Residue edits to a helical minibinder against a bacterial single-stranded DNA-binding protein

The target is the single-stranded DNA-binding protein of a bacterium, a protein that coats and protects exposed single-stranded DNA; the sequence used here may be one domain of it. The binder is a helical minibinder of 89 residues. The structures, contacts and outcomes below are all computed; they are plausible predictions from a structural model, and none has been tested by experiment.

Target sequence: MARTLNKVMLIGNVGRDPEIRYTPSGVPVASIRLATNEYSRDSEGQLQEYTEWHSIVAWRQLAEMAERLIQQGTKLYVEGRIRSRSYEDSSGTKRTSYEIIADSIIVLSGRKDATAPGEQASDSAEESTGGDVPF

Starting binder sequence: GGGEEYYEYLNEQMRRLAAALFRIVLQIFEIAGSREEAEALVRDLFEDFDPELRERLLKYYYRGRGSLRENPKYREAYETMMRVLRELQ

The site on the target is a face of β-strands bordered by loops. Its strands offer nonpolar side chains (Met9, Ile11, Leu47, Ile106, Val107), the rings of Tyr39 and Tyr77, and the charged Lys75 and Glu79. A loop running from Leu108 to Arg111 lies at one edge. In the starting model, the long first helix of the binder lies across the strands: its Leu17 packs against target Tyr77, Ile106 and Leu108, its Leu21 and Ile24 against Ile11, and its Ile31 against Tyr39. Binder Arg16 forms a salt bridge with target Glu79, and binder Glu37, in the second helix, forms one with target Arg41. A binder loop adds a salt bridge from Asp48 to target Lys75 and places Phe49 against Lys75 and Leu108. Each step below is compared with the current lead, which at first is this starting design.

Step 1 is Arg16→Tyr, in the first helix, and it is expected to leave binding as is. In the current lead, Arg16 packs on target Glu79 and pairs with its opposite charge. Tyr16 has no such charge and makes only marginal contact with Tyr77 and Glu79. The binder also shifts, and Ala19, Arg23 and Tyr60 pick up contacts near the target's C-terminal end, which may offset the lost salt bridge. The current lead is unchanged.

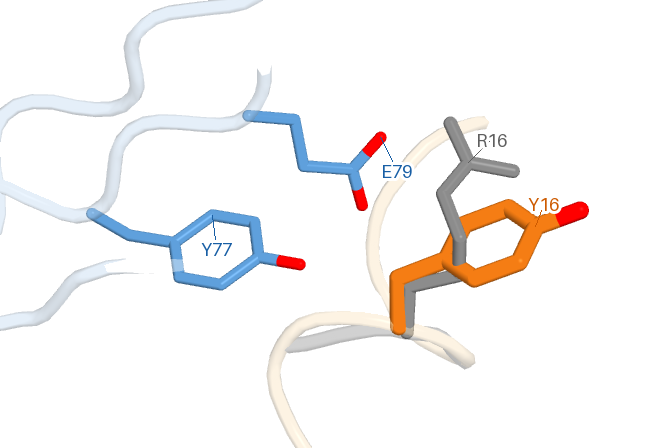
Arg16→Tyr in close-up, with the old side chain gray, the new one orange and target residues Tyr77 and Glu79 blue; the old binder is laid onto the new pose. Only one of the repeated predictions is pictured each time, with dashes for its possible hydrogen bonds; the text counts only contacts that most of the models share.

Looking at step 2, which combines Ala32→Gly and Asp48→Glu, the predicted binding verdict is unfavorable. Ala32, in a loop, has only a slight contact with target Arg41, and Gly32 has none that lasts. Glu48 keeps the salt bridge to target Lys75 and packs on it as well, so the contacts at this position do not explain the loss. Glycine generally makes a loop more flexible, which may contribute, but the two edits are not separated here. The current lead stays as it was.

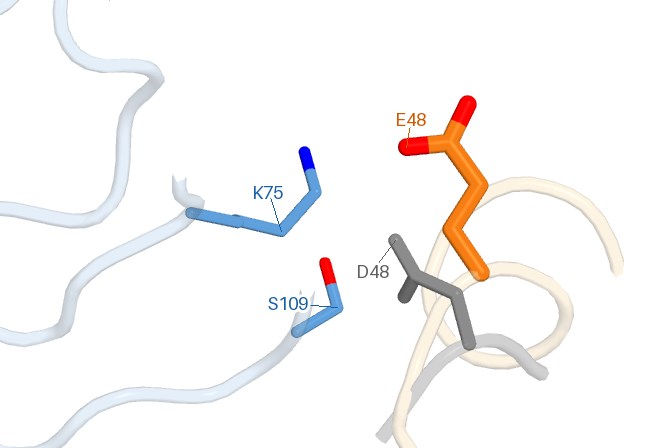
Asp48→Glu in close-up, with target residues Lys75 and Ser109.

The predicted binding call for step 3, Leu21→Lys, is a large loss. Leu21 sits in the first helix and packs on target Ile11, a nonpolar contact. With Lys21 the model no longer settles on a trustworthy placement of the binder, so no new contacts can be read. A likely reason is that a positive charge is poorly suited to a position that faces a nonpolar side chain. The edit is not carried forward.

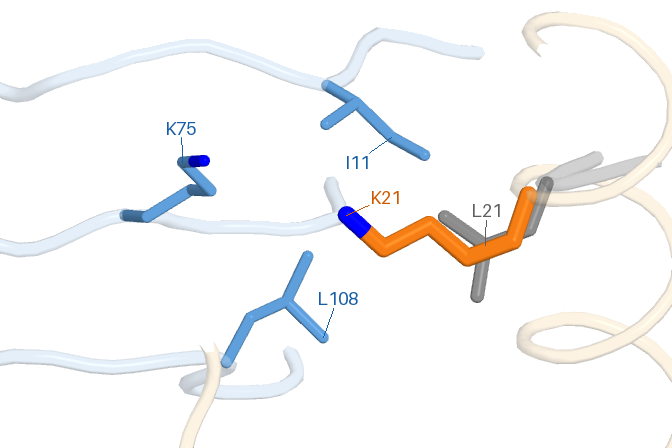
Leu21→Lys in close-up, with the variant laid onto the earlier design's pose and target residues Ile11, Lys75 and Leu108.

Step 4 is this binder carrying Glu37→Pro, which is predicted to match the current lead in binding the target. Glu37 lies in the second helix and forms a salt bridge with target Arg41; Pro37 has no charge and no steady contact with the target. The binder shifts, and Tyr9, Phe22 and Asp50 gain packing contacts with Met65, Phe135 and Ser109 of the target. These may make up for the missing salt bridge, which appears dispensable in this model. The current lead is kept.

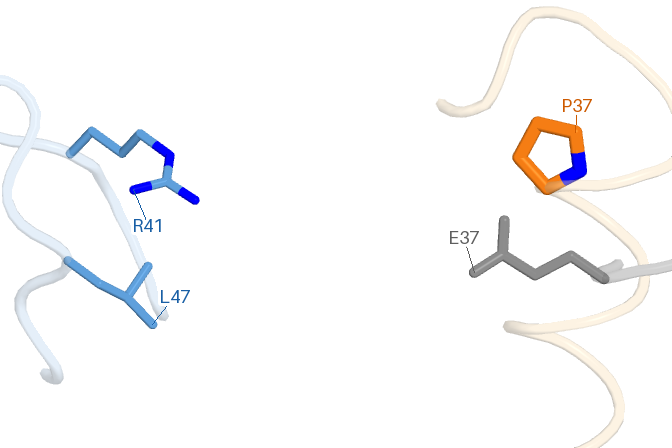
Glu37→Pro in close-up, with target residues Arg41 and Leu47.

Our calculations indicate that step 5, Arg23→Gln, favors complex formation with the target, by a plain margin. Arg23 is in the first helix and only grazes target Met9. Gln23 makes no steady contact at all, while the binder as a whole shifts a little. The listed contacts therefore do not account for the gain. One possibility is that a charged side chain earns little beside nonpolar Met9, so that a neutral one costs less there. The edit is carried forward, and the design with Gln23 becomes the current lead.

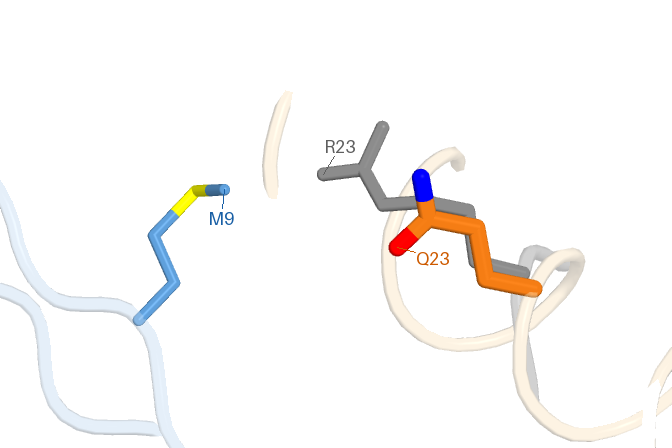
Arg23→Gln in close-up, with target residue Met9.

Step 6, Glu37→Tyr, is expected to weaken binding, and by a large margin. It returns to the second-helix position where proline made no difference. Tyr37 also loses the salt bridge to target Arg41 and finds no steady partner. This time the shifted binder gives up the packing of Leu21 on Ile11 and of Ile31 on Tyr39, along with the hydrogen bond from the backbone of Leu45 to Lys75. New contacts from Tyr6 do not compensate. Since proline also lacks the salt bridge, the bulk of the aromatic ring is the likelier cause. The current lead keeps Glu37.

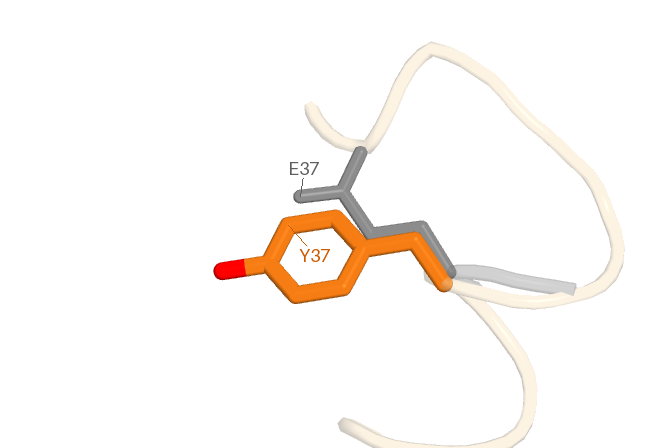
Glu37→Tyr in close-up, with the old binder laid onto the new pose; no target residue is close enough to be drawn.

Looking at step 7, the pair Ile31→Phe and Leu53→Thr, the predicted binding verdict is unfavorable. Phe31, at the end of the first helix, still packs on target Tyr39 and adds Leu47, but the backbone hydrogen bond from this position to Arg41 is gone. In the third helix, Leu53 packs on target Leu108, whereas Thr53 has only weak contact with Val107 and Leu108. Threonine is smaller and more polar than leucine, which plausibly weakens that nonpolar contact. How much each edit contributes is unknown, and neither is kept.

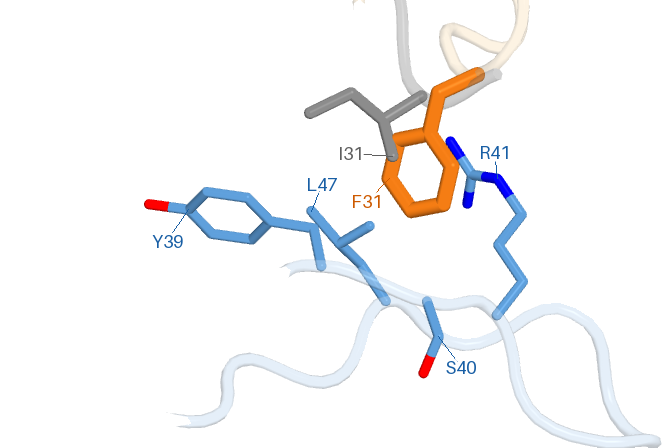
Ile31→Phe in close-up, with target residues Tyr39, Ser40, Arg41 and Leu47.

The predicted binding call for step 8, Tyr74→Trp, is no change. Residue 74 lies in the fourth helix, away from the target, and neither the tyrosine nor the tryptophan makes a steady contact with it. The binder shifts slightly, without visible consequence. Exchanging one aromatic side chain for another where nothing on the target is in reach would be expected to matter little. The current lead is unchanged.

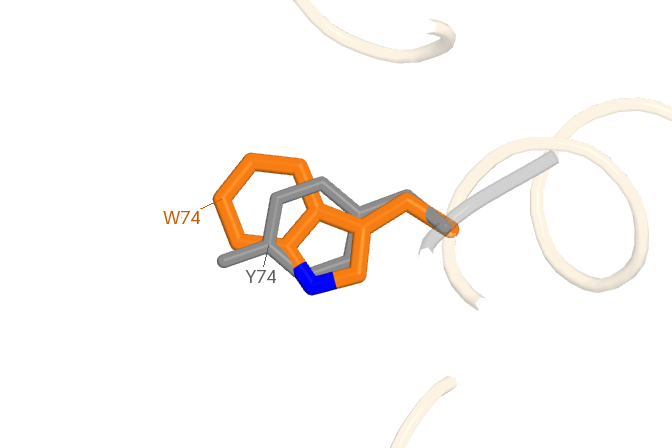
Tyr74→Trp in close-up, with the old binder laid onto the new pose; no target residue is close enough to be drawn.

Step 9 is this binder carrying Leu21→Asp, which is predicted to fall far behind the current lead in binding the target. Leu21 packs on target Ile11; Asp21 is shorter and negatively charged, and has only a faint contact with the same residue. Lysine, of opposite charge, also fails here in the model, so the trouble probably lies in placing any charge against Ile11 and not in its sign. Leu21 is retained.

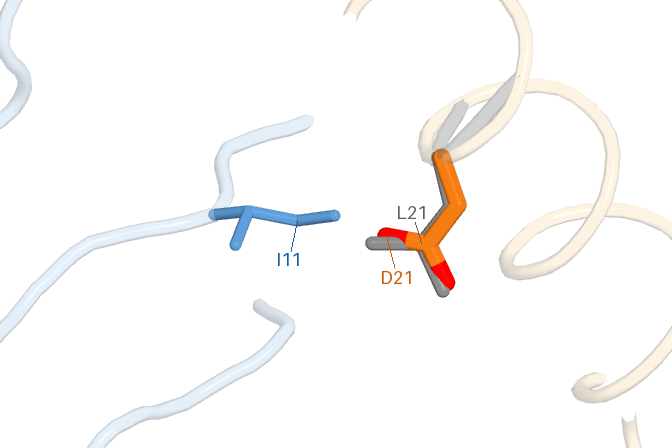
Leu21→Asp in close-up, with the old binder laid onto the new pose and target residue Ile11.

Our calculations indicate that step 10, Glu37→Trp, strongly disfavors complex formation with the target. The salt bridge to target Arg41 is lost again, and Trp37 gains no more than a marginal contact with Leu47 as the binder shifts. The result resembles that for tyrosine and differs from that for proline, which suggests that a large aromatic side chain is poorly accommodated at this point of the second helix. The current lead keeps Glu37.

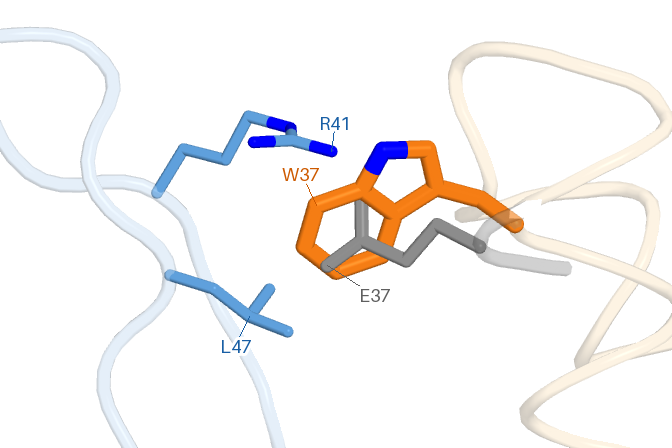
Glu37→Trp in close-up, with target residues Arg41 and Leu47.

Step 11 joins Leu45→Met and Phe49→Tyr, and the pair is expected to weaken binding. The backbone of Leu45, in the second helix, forms a hydrogen bond to target Lys75; with Met45 only a slight contact with that lysine remains. Tyr49, in the loop that follows, packs on Lys75 and Leu108 just as Phe49 does. The lost hydrogen bond may be part of the cause, although the model does not show which edit is responsible. Tyr6 gains contacts elsewhere, but the current lead stands.

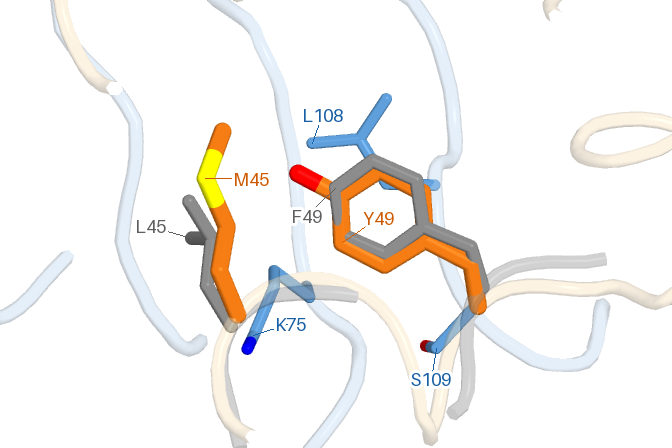
Phe49→Tyr and Leu45→Met in close-up, with target residues Lys75, Leu108 and Ser109.

Looking at step 12, which combines Gln13→Leu and Asp50→Tyr, the predicted binding verdict is favorable, by a plain margin. Gln13, in the first helix, has a hydrogen bond to target Ser104 and packs on Ile106; Leu13 gives up the hydrogen bond and packs on both. In the loop, Asp50 has a backbone-to-backbone hydrogen bond with Leu108. Tyr50 keeps it and lays its side chain on Val107, Leu108, Ser109 and Gly110. The larger packing surface of the two new side chains is a reasonable explanation, but credit cannot be divided between them. Both edits are carried forward, and this design is the new current lead.

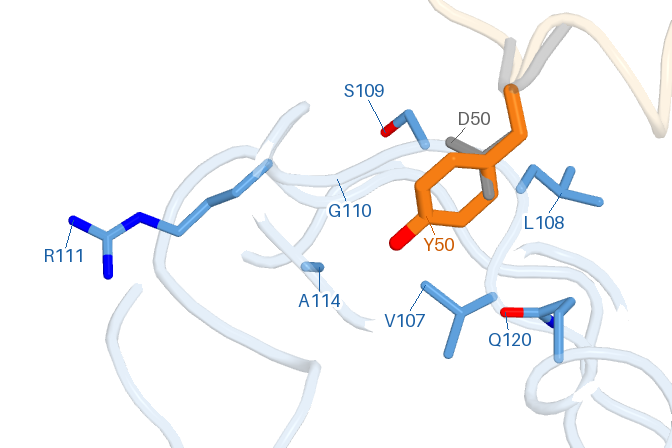
Asp50→Tyr in close-up, with the old binder laid onto the new pose and target residues Val107, Leu108, Ser109, Gly110, Arg111, Ala114 and Gln120.

The predicted binding call for step 13, Leu10→His with Leu17→Asp, is a large loss. Both positions are in the first helix. In the current lead Leu10 has no steady contact with the target, while Leu17 packs on Tyr77, Ile106 and Leu108. With both edits the model gives no reliable placement. A negative charge in place of Leu17, amid largely nonpolar neighbors, is a plausible cause, though the histidine was not tried alone. The current lead is unchanged.

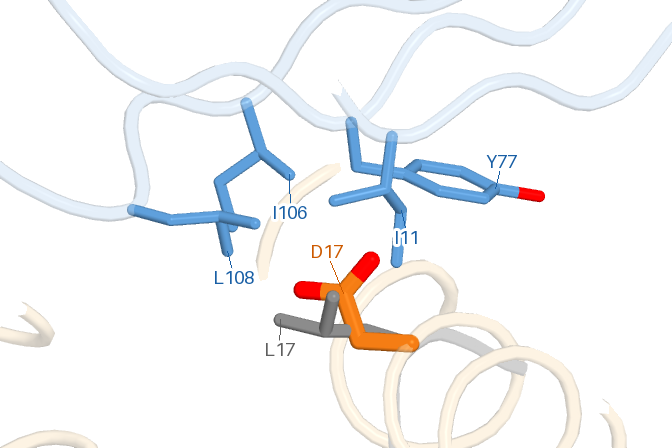
Leu17→Asp in close-up, with target residues Ile11, Tyr77, Ile106 and Leu108.

Step 14 is this binder carrying Tyr74→Trp, now on the newer lead, and it is predicted to match that lead in binding the target. As before, residue 74 of the fourth helix has no steady contact with the target in either form. Leu53 gains packing on target Phe135, without a visible benefit. The repeat agrees with the earlier one: the position appears to lie outside the interface. The edit is not adopted.

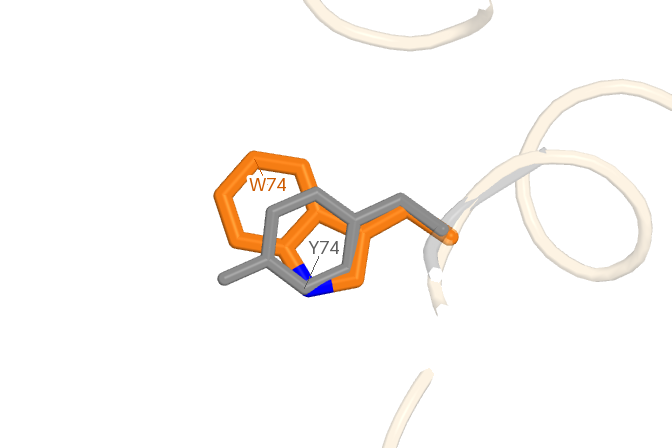
Tyr74→Trp in close-up on the newer lead, with the old binder laid onto the new pose; no target residue is close enough to be drawn.

Our calculations indicate that step 15, Leu21→Asp on the newer lead, strongly disfavors complex formation with the target. Packing on target Ile11 again shrinks to a faint contact. The binder shifts, Ile31 loses its packing on Leu47, and Tyr50 exchanges Gly110 for contacts with Arg111, including a hydrogen bond to its backbone. The improved loop does not rescue a charge facing Ile11, which is the likely source of the loss. Leu21 stays.

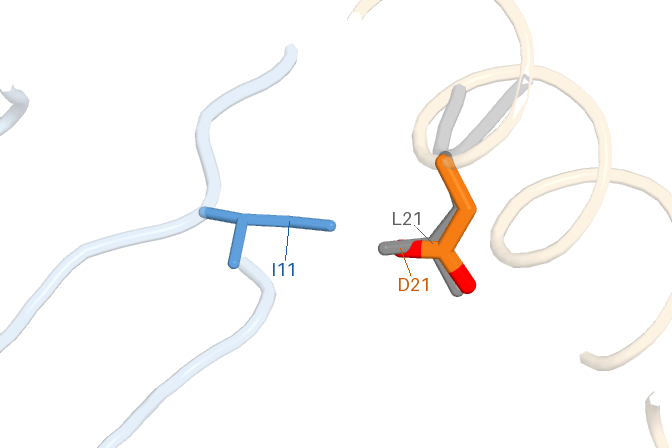
Leu21→Asp in close-up on the newer lead, with the old binder laid onto the new pose and target residue Ile11.

Step 16, Tyr9→Val together with Glu52→Met, is expected to weaken binding by a large margin. Tyr9, in the first helix, has only slight contact with target Ser104 in the current lead, and Glu52, in the third helix, packs on Pro117. With both edits the predicted placement is too uncertain to interpret. Valine lacks the ring and hydroxyl of tyrosine, which may matter, but the pair leaves the cause open. Neither edit is kept.

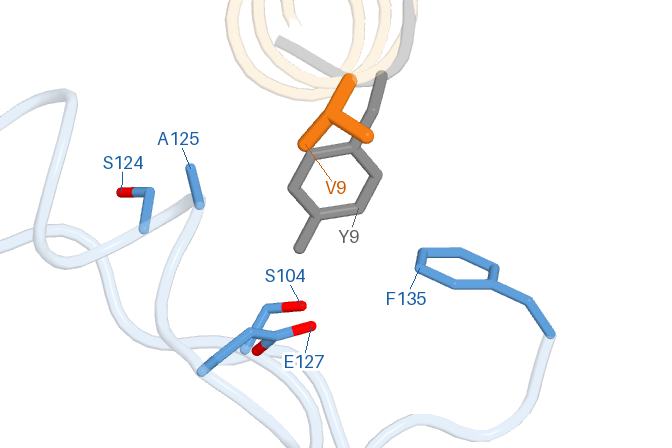
Tyr9→Val in close-up, with the variant laid onto the earlier design's pose and target residues Ser104, Ser124, Ala125, Glu127 and Phe135.

Looking at step 17, Leu21→Phe with Pro51→Ala, the predicted binding verdict is strongly unfavorable. Leu21 packs on target Ile11, whereas Pro51, at the third helix, has no steady contact with the target. The model again finds no dependable placement. Phenylalanine is nonpolar, so charge cannot be the reason here; its greater size may be, unless the loss of the proline is to blame. The current lead keeps both original residues.

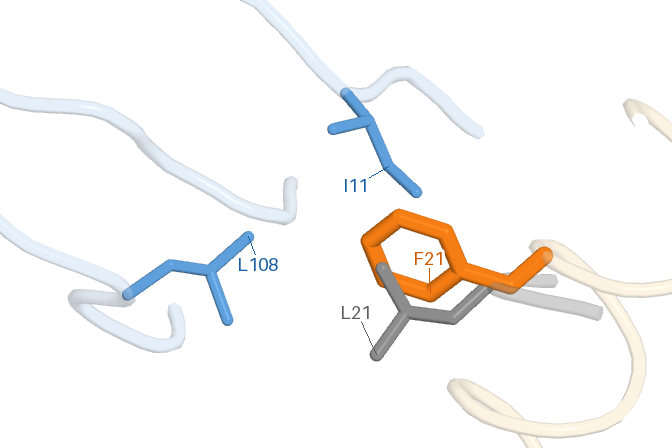
Leu21→Phe in close-up, with target residues Ile11 and Leu108.

The predicted binding call for step 18, Tyr9→Gln, is a large loss. This edit stands alone, and it too leaves the model without a dependable placement. The slight contact between Tyr9 and target Ser104 does not explain so large an effect. Glutamine is polar but has no aromatic ring, so the ring of Tyr9 may be what matters. The current lead retains the tyrosine.

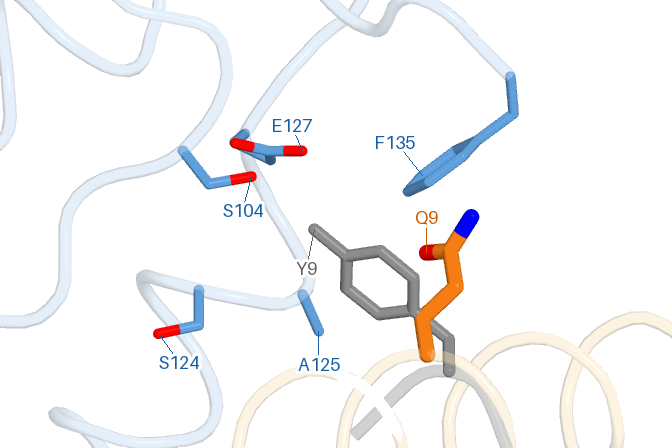
Tyr9→Gln in close-up, with the variant laid onto the earlier design's pose and target residues Ser104, Ser124, Ala125, Glu127 and Phe135.

Step 19 is this binder carrying Leu13→Ile, which is predicted to match the current lead in binding the target. Leu13 packs on target Ser104 and Ile106; Ile13 keeps only the contact with Ile106, and the binder shifts slightly. The two side chains are both nonpolar and equal in size, which fits the small effect. Leu13 remains.

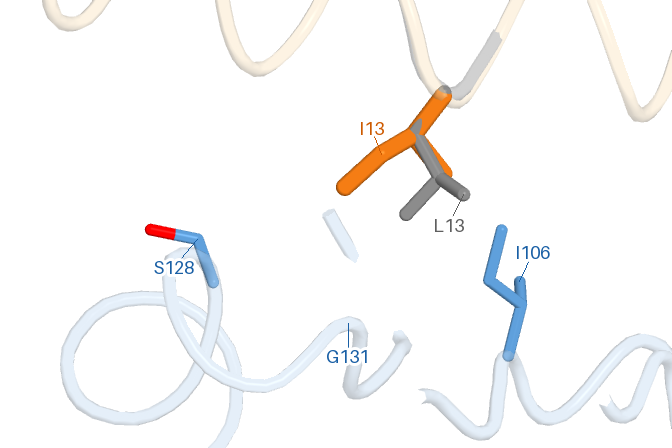
Leu13→Ile in close-up, with the old binder laid onto the new pose and target residues Ile106, Ser128 and Gly131.

The best design overall is therefore the one reached at step 12, which carries Gln23, Leu13 and Tyr50. It is predicted to bind far better than the starting design, and its modelled interface is confident.

Final binder sequence: GGGEEYYEYLNELMRRLAAALFQIVLQIFEIAGSREEAEALVRDLFEDFYPELRERLLKYYYRGRGSLRENPKYREAYETMMRVLRELQ

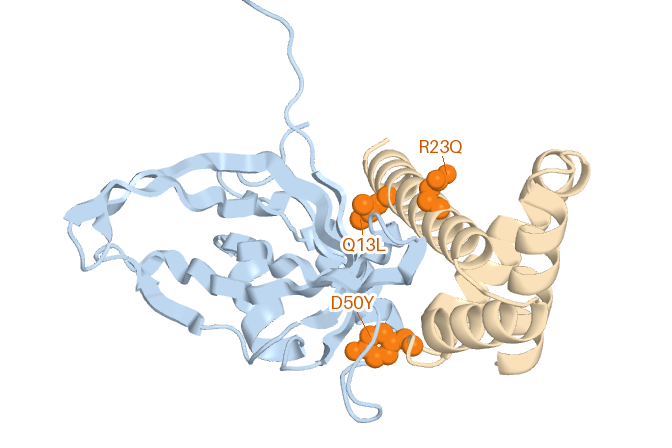
The whole final complex, with the target pale blue, the binder pale orange and the side chains that differ from the start shown as orange spheres.

Taken together, the predictions favor a binder that meets this target with a nonpolar stripe along its first helix. Position 21 is the most sensitive: leucine suits target Ile11, lysine and aspartate are both strongly disfavored, and phenylalanine fares badly in a pair that leaves its own share uncertain. Leu17, against Tyr77, Ile106 and Leu108, probably needs to stay nonpolar as well, although aspartate was tried there only alongside another edit. At position 13, leucine and isoleucine serve equally well over Ile106. Tyr9 is best left alone, even though its visible contacts are too slight to say why.

The loop from Leu108 to Gly110 appears to reward broad packing. Tyr50 covers it in the final model, though its gain arrived together with Leu13, and Phe49 and Leu53 add nonpolar contact with Leu108. Near Lys75, the salt bridge from Asp48 and the backbone hydrogen bond from Leu45 are features worth keeping, although no edit tests either on its own. Charge pairs elsewhere look less critical: Arg16 can become tyrosine, and Glu37 proline, at no predicted cost. What position 37 does not tolerate is a large aromatic side chain. At position 23, neutral glutamine is preferred to arginine, for reasons the contacts do not reveal, and position 74 lies too far from the target for the exchange of tyrosine for tryptophan to matter. The main things to avoid, then, are charges facing Ile11, bulky rings at position 37, and changes to Tyr9.